The target is the Fido domain of aq_aa38, a probable protein adenylyltransferase from Aquifex aeolicus: VSEALILWIYENLWKGFNVPKGYRKSDMVIFGAKFSPPPPYVVPNLIRTIVNWLRNEKTIDVVKKSIIFHTLFEVIHPFPDGNGRVGRILLNAILVENGLLNVAFRNREKYISALREAEEGAIVVVEKLSR

The starting binder is a nanobody: EVQLLESGGGEVQPGGSLRLSCAASGFTFSSYAMSWYRQAPGKQREWVSTILDDGSTKYAESVKGRFTISRDNAKNTLYLQMSSLRAEDTAVYYCAAIEQSGGKYYKIGPEYINYWGQGTLVTVKP

Predicted complex (target, then binder):
């Protein structure tokens, strides 16, 4: 997983649609969420940071690493639209690359519960990195 | 013709309170997300708060806990109750309307606003 791949997935998701390319340039709010996504000017650095962490972190189990990365990605909310689909494609790519997609689907309820538990920690991390 | 007419601005001491109103006409008020923005001298127009048609609210961090947005769809009126006012709250406050998309994600840049009011000045004196 690389920053270039993330951008490519987003742009191919919206190929043929009139949607801005690249990372969002607007502030956003999410009604019903406890958090607000970070300002657009920090988004490229945040994405590079979590990608570098994903590539260099060797001590954490891959399923746990994929959960942490996915949750950080969704809290950053880097694109104008389609963040959920891009995030899920990236999560599945990490699991497939490591031969683990079937394990996550067999334990779907536990996996989704872990995603929810990770959200609060990811919010704190993104807020600290956005300073 | 769409009109958004703000009122209730004025001078107030630090720690004081004001209530802003925005009378809307020329569109289906209950179908729009309604917002307050503000612009201090020499600064960019910044988002303050938004309220959806179902009453859901969001606030900028700088005003959370001090300001309360509300709406009365029967009177086509948007309100902002401001309390614990500070010098940094001095600005022209604008009523704004954006067509609801049906989703939970709202862009809050000023460029996405469909209609603007002319503004009402709030001055918090030192």

The site centers on a short target strand, M28 to I30, flanked by loop residues S26, D27 and F31, with H77 nearby. The binder's CDR3 loop pairs with this stretch backbone to backbone, while CDR2 gathers around target F31. Numbering is sequential along each chain and follows no antibody scheme.

All structures and binding outcomes here are computed, not measured. Each mutant is compared with the template, the best design so far.

## Mutant 1: Y106L

Q: Binder Y106 pairs its backbone with target V29 and rests against F31. What does Y106L do?

A: It is predicted to weaken binding. No reliable pose emerges, so contacts cannot tell us why.

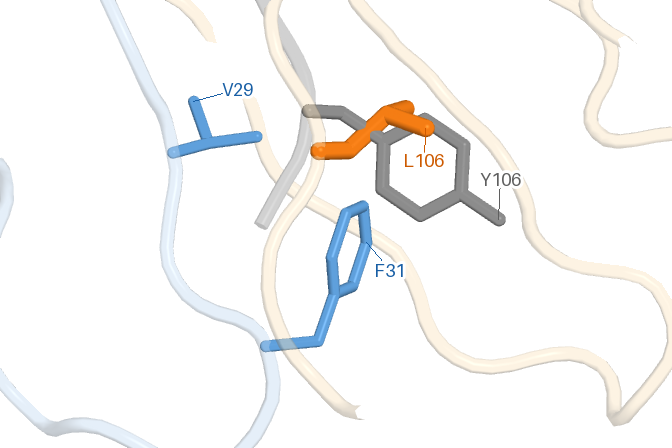
Y106L beside target V29 and F31, with the old side chain gray, the new one orange and target residues blue. The close-ups each come from a single predicted structure, whose polar contacts are dashed; the discussion ignores those that don't recur across predictions.

## Mutant 2: G109K

Q: Binder G109 only grazes target D27. What happens when G109K adds a long, charged side chain?

A: Predicted affinity is lower. The pose is uncertain, though the loop may need glycine's compactness or flexibility.

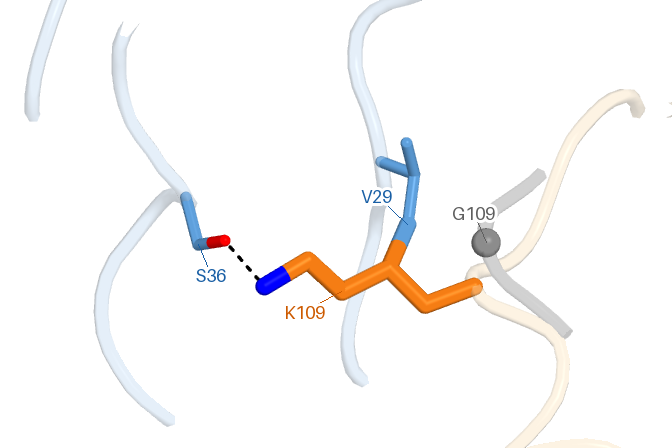
G109K near target V29 and S36, with the old binder overlaid on the new pose.

## Mutant 3: Y105S

Q: Binder Y105 lies against target I30 and H77. How does Y105S fare?

A: It is predicted to strengthen binding and becomes the template. Serine hydrogen-bonds to target H77, and binder G109 gains a backbone hydrogen bond to target S26. A short polar residue may let the loop settle better.

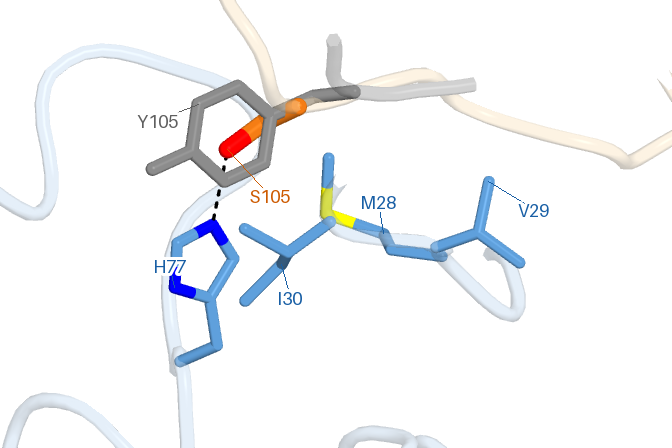
Y105S with target M28, V29, I30 and H77.

## Mutant 4: S105G

Q: Binder S105 touches and hydrogen-bonds to target H77. What if S105G goes smaller still?

A: Predicted affinity falls. Glycine loses that bond and merely brushes the target strand, suggesting that serine's hydroxyl matters as well as its size.

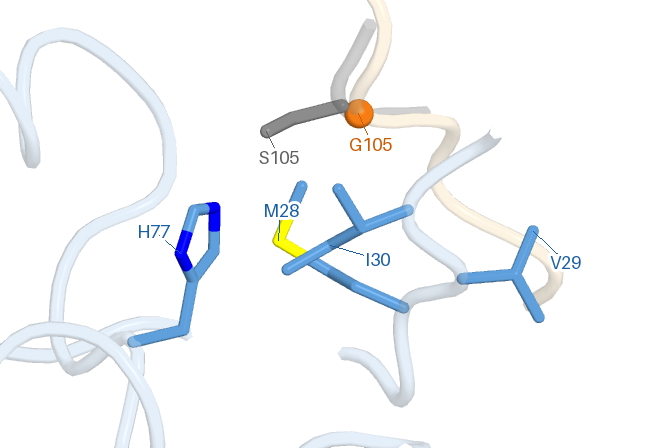
S105G with target M28, V29, I30 and H77.

## Mutant 5: G102Y

Q: Binder G102, in CDR3, has no steady target contact. What does G102Y bring?

A: The model predicts weaker binding. Tyrosine finds no lasting partner, while binder S56 leaves target F31 and binder G109 loses its bond to target S26, perhaps because the loop shifts.

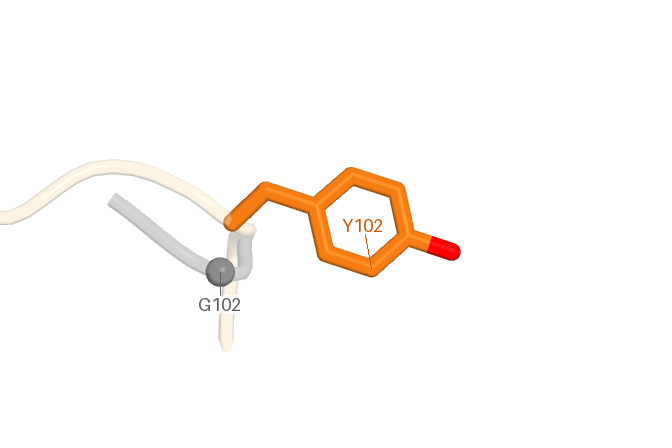
G102Y, with no target residue close enough to draw.

## Mutant 6: K58V

Q: In CDR2, binder K58 touches target V29 and F31 and hydrogen-bonds to the backbone of I30 and A33. What follows from K58V?

A: Predicted affinity is lower. Valine keeps the packing, but its side chain cannot donate hydrogen bonds, a likely cause. Binder I108 and G109 also lose backbone bonds to the target.

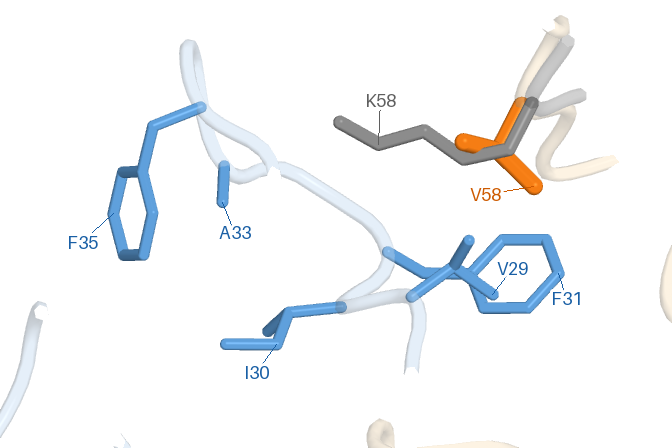
K58V with target V29, I30, F31, A33 and F35.

## Mutant 7: Q100L and S105Y

Q: In CDR3, binder Q100 lacks a steady target contact, while S105 bonds to target H77. How do Q100L and S105Y fare together?

A: They are predicted to weaken binding. L100 finds no partner, and Y105 returns to target I30 and H77 without the hydrogen bond. Undoing mutant 3 probably contributes.

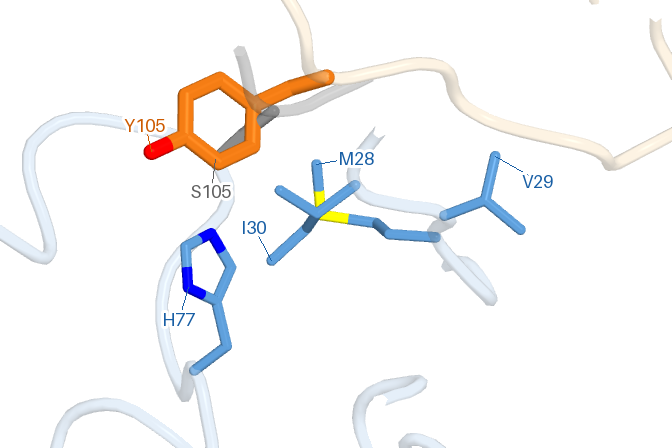
S105Y with target M28, V29, I30 and H77.

## Mutant 8: Y106L and I108V

Q: Binder Y106 and I108 pair with the backbone of target V29 and D27, and between them touch D27, V29 and F31. What about Y106L with I108V?

A: Predicted affinity is far lower, with no dependable pose. Trimming both side chains may undermine the pairing.

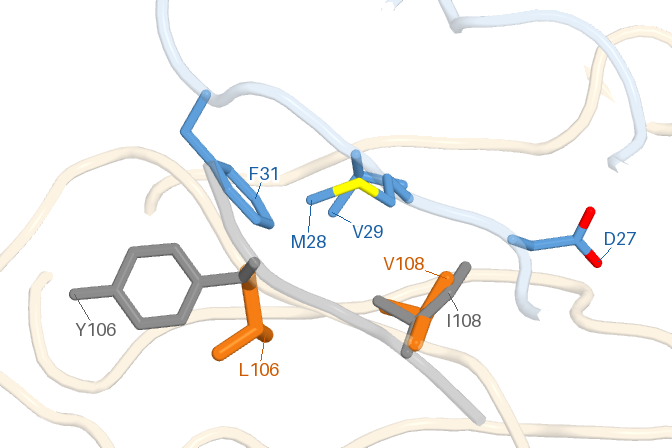
Y106L and I108V with target D27, M28, V29 and F31.

## Mutant 9: G102Y and K107M

Q: Binder G102 has no steady partner, and K107 leans on target S26 and M28. What do G102Y and K107M do?

A: Predicted affinity is higher, and both enter the template. Y102 still lacks a steady contact, while M107 keeps lysine's partners and adds target P80. Since G102Y alone was unfavorable, methionine probably drives the gain, its flexible, nonpolar chain suiting target M28 and P80.

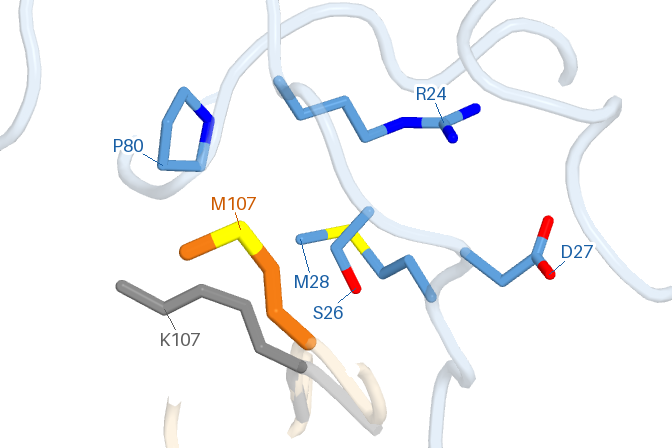
K107M with target R24, S26, D27, M28 and P80.

## Mutant 10: M107V and Y112L

Q: Binder M107 touches target S26, M28 and P80, and binder Y112 also meets S26. What comes of M107V with Y112L?

A: The pair is predicted to weaken binding greatly. V107 now touches target R24 and P80, L112 moves to target P20, and binder K58 loses its bonds to the target backbone. The interface seems to shift, though neither substitution can be singled out.

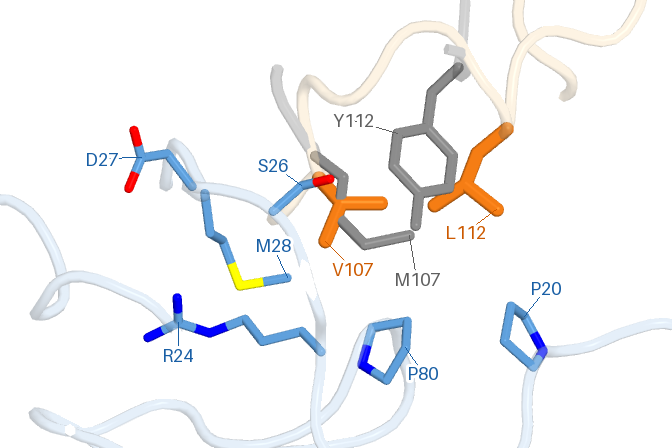
M107V and Y112L with target P20, R24, S26, M28 and P80.

## Mutant 11: E99N

Q: Binder E99, in CDR3, makes no lasting target contact. What happens when E99N removes its charge?

A: Predicted affinity is slightly lower. N99 is also unengaged; binder S105 leaves target M28, and binder Y102 reaches target D81. These changes offer no clear explanation.

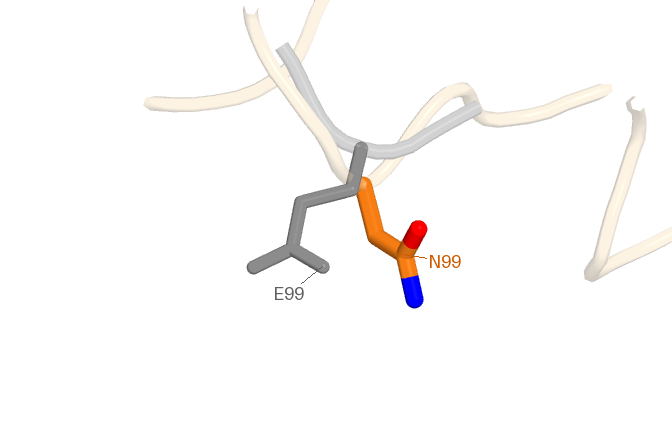
E99N, with no target residue close enough to draw.

## Mutant 12: S56T and T57I

Q: In CDR2, binder S56 rests on target F31, which binder T57 just skims. What do S56T and T57I change?

A: Predicted binding is about the same, so the template stays. Both positions meet target F31 as before, suggesting that the added bulk goes unused.

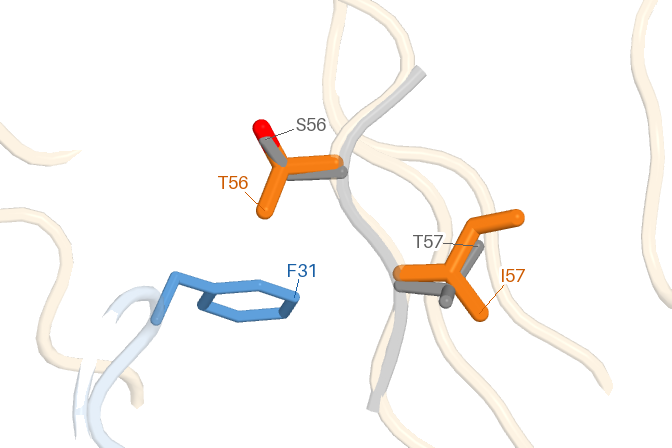
S56T and T57I beside target F31.

## Mutant 13: K104F

Q: Binder K104 shares a backbone hydrogen bond with target F31. How does K104F fare?

A: Predicted affinity is essentially unchanged, and the template stands. Phenylalanine keeps the bond and adds packing against target F31, apparently to little effect.

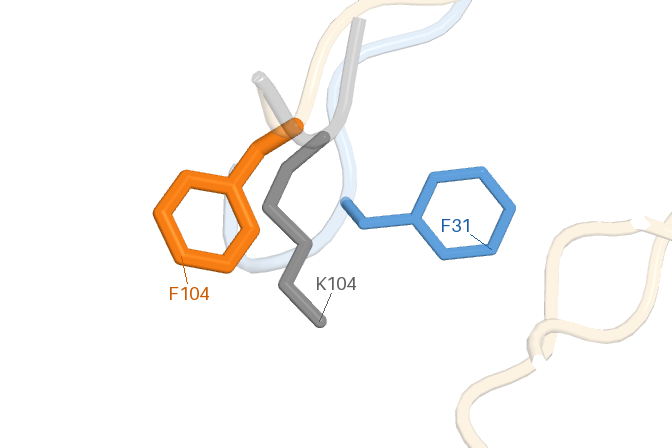
K104F beside target F31.

## Mutant 14: K58W and M107T

Q: Binder K58 touches target F31 and bonds to the backbone of I30 and A33; binder M107 meets target S26, M28 and P80. What about K58W with M107T?

A: Binding is predicted to be much weaker, and the pose is unresolved. Losing lysine's amine, methionine's reach or both could be responsible.

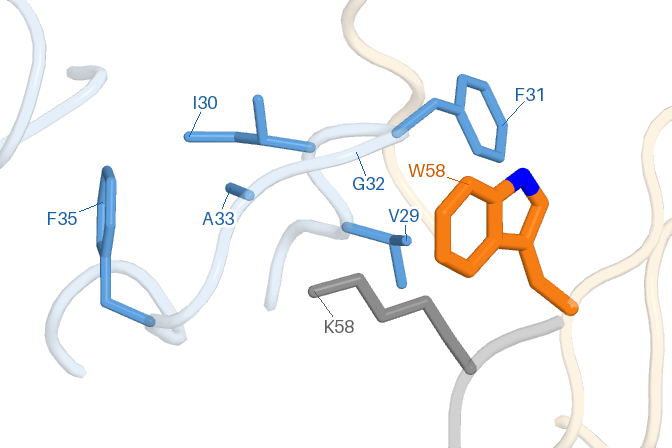
K58W with target V29, I30, F31, A33 and F35.

## Mutant 15: T50L and M107H

Q: Binder T50, in CDR2, touches target F31, and binder M107 covers target S26, M28 and P80. What do T50L and M107H do?

A: Predicted affinity holds about level, and neither is kept. L50 still meets target F31, while H107 retains methionine's partners and hydrogen-bonds to the backbone of target P80. Spanning this patch may matter more than being nonpolar.

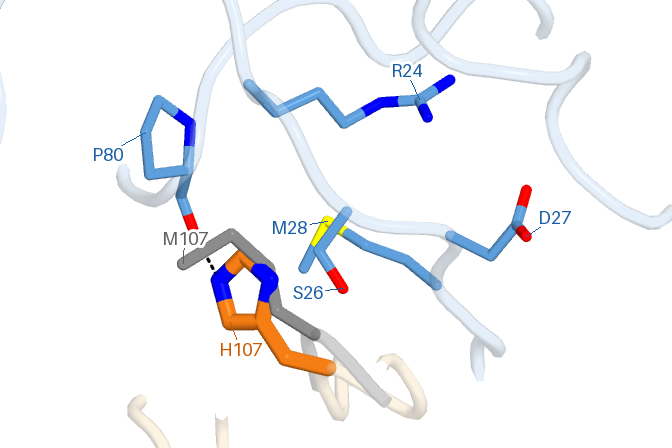
M107H with target R24, S26, D27, M28 and P80.

## Mutant 16: K104P and Y106L

Q: Binder K104 and Y106 pair with the backbone of target F31 and V29, and the tyrosine also leans on F31. What follows from K104P with Y106L?

A: They are predicted to strengthen binding, and both are kept. Those contacts survive, and binder Y102 now lies against target W14, F17 and V19. Y106L alone was unfavorable in the starting design, so context evidently matters. Proline may stiffen the loop and position Y102, but its effect is not isolated.

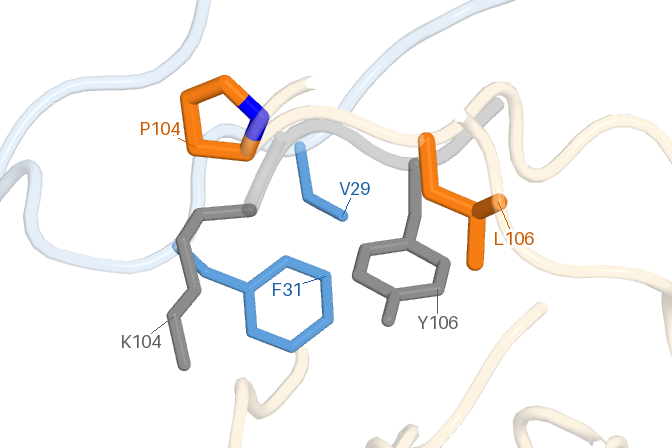
K104P and Y106L with target V29 and F31.

## The resulting design

The best design carries G102Y, K104P, Y105S, Y106L and K107M, and its predicted affinity is far higher than the starting binder's.

Its sequence is: EVQLLESGGGEVQPGGSLRLSCAASGFTFSSYAMSWYRQAPGKQREWVSTILDDGSTKYAESVKGRFTISRDNAKNTLYLQMSSLRAEDTAVYYCAAIEQSYGPSLMIGPEYINYWGQGTLVTVKP

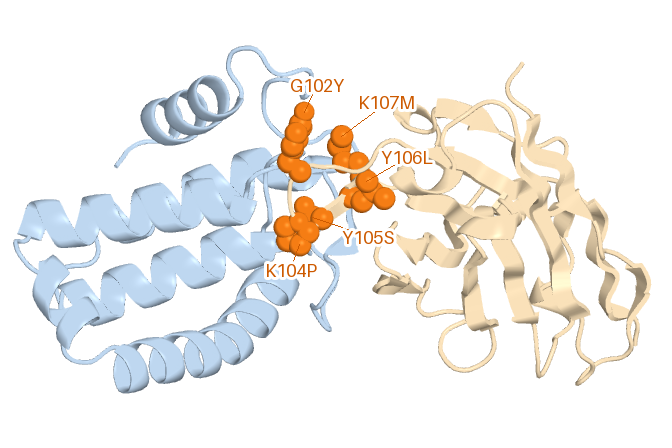
The final complex, with the target pale blue, the binder pale orange and the substituted side chains as orange spheres.

The predictions favor a CDR3 whose backbone at 104, 106 and 108 pairs with target F31, V29 and D27. Along it, they prefer a small hydrogen-bonding serine at 105 for target H77, and a residue at 107 long enough to span target S26 to P80, such as methionine. Binder Y102 reaches the hydrophobic patch of target W14, F17 and V19 in the loop that also carries P104 and L106. In CDR2, binder T50 and L52 rest on target F31, and lysine is favored at 58 to hydrogen-bond to the target backbone.

The same predictions argue against replacing binder K58 with a hydrophobic residue, putting lysine at 109, or using glycine or tyrosine at 105. Short, branched residues at 107 also look risky, although they appear only in double mutants. G102Y and Y106L each lower predicted affinity alone, so they are favored only alongside suitable neighbors.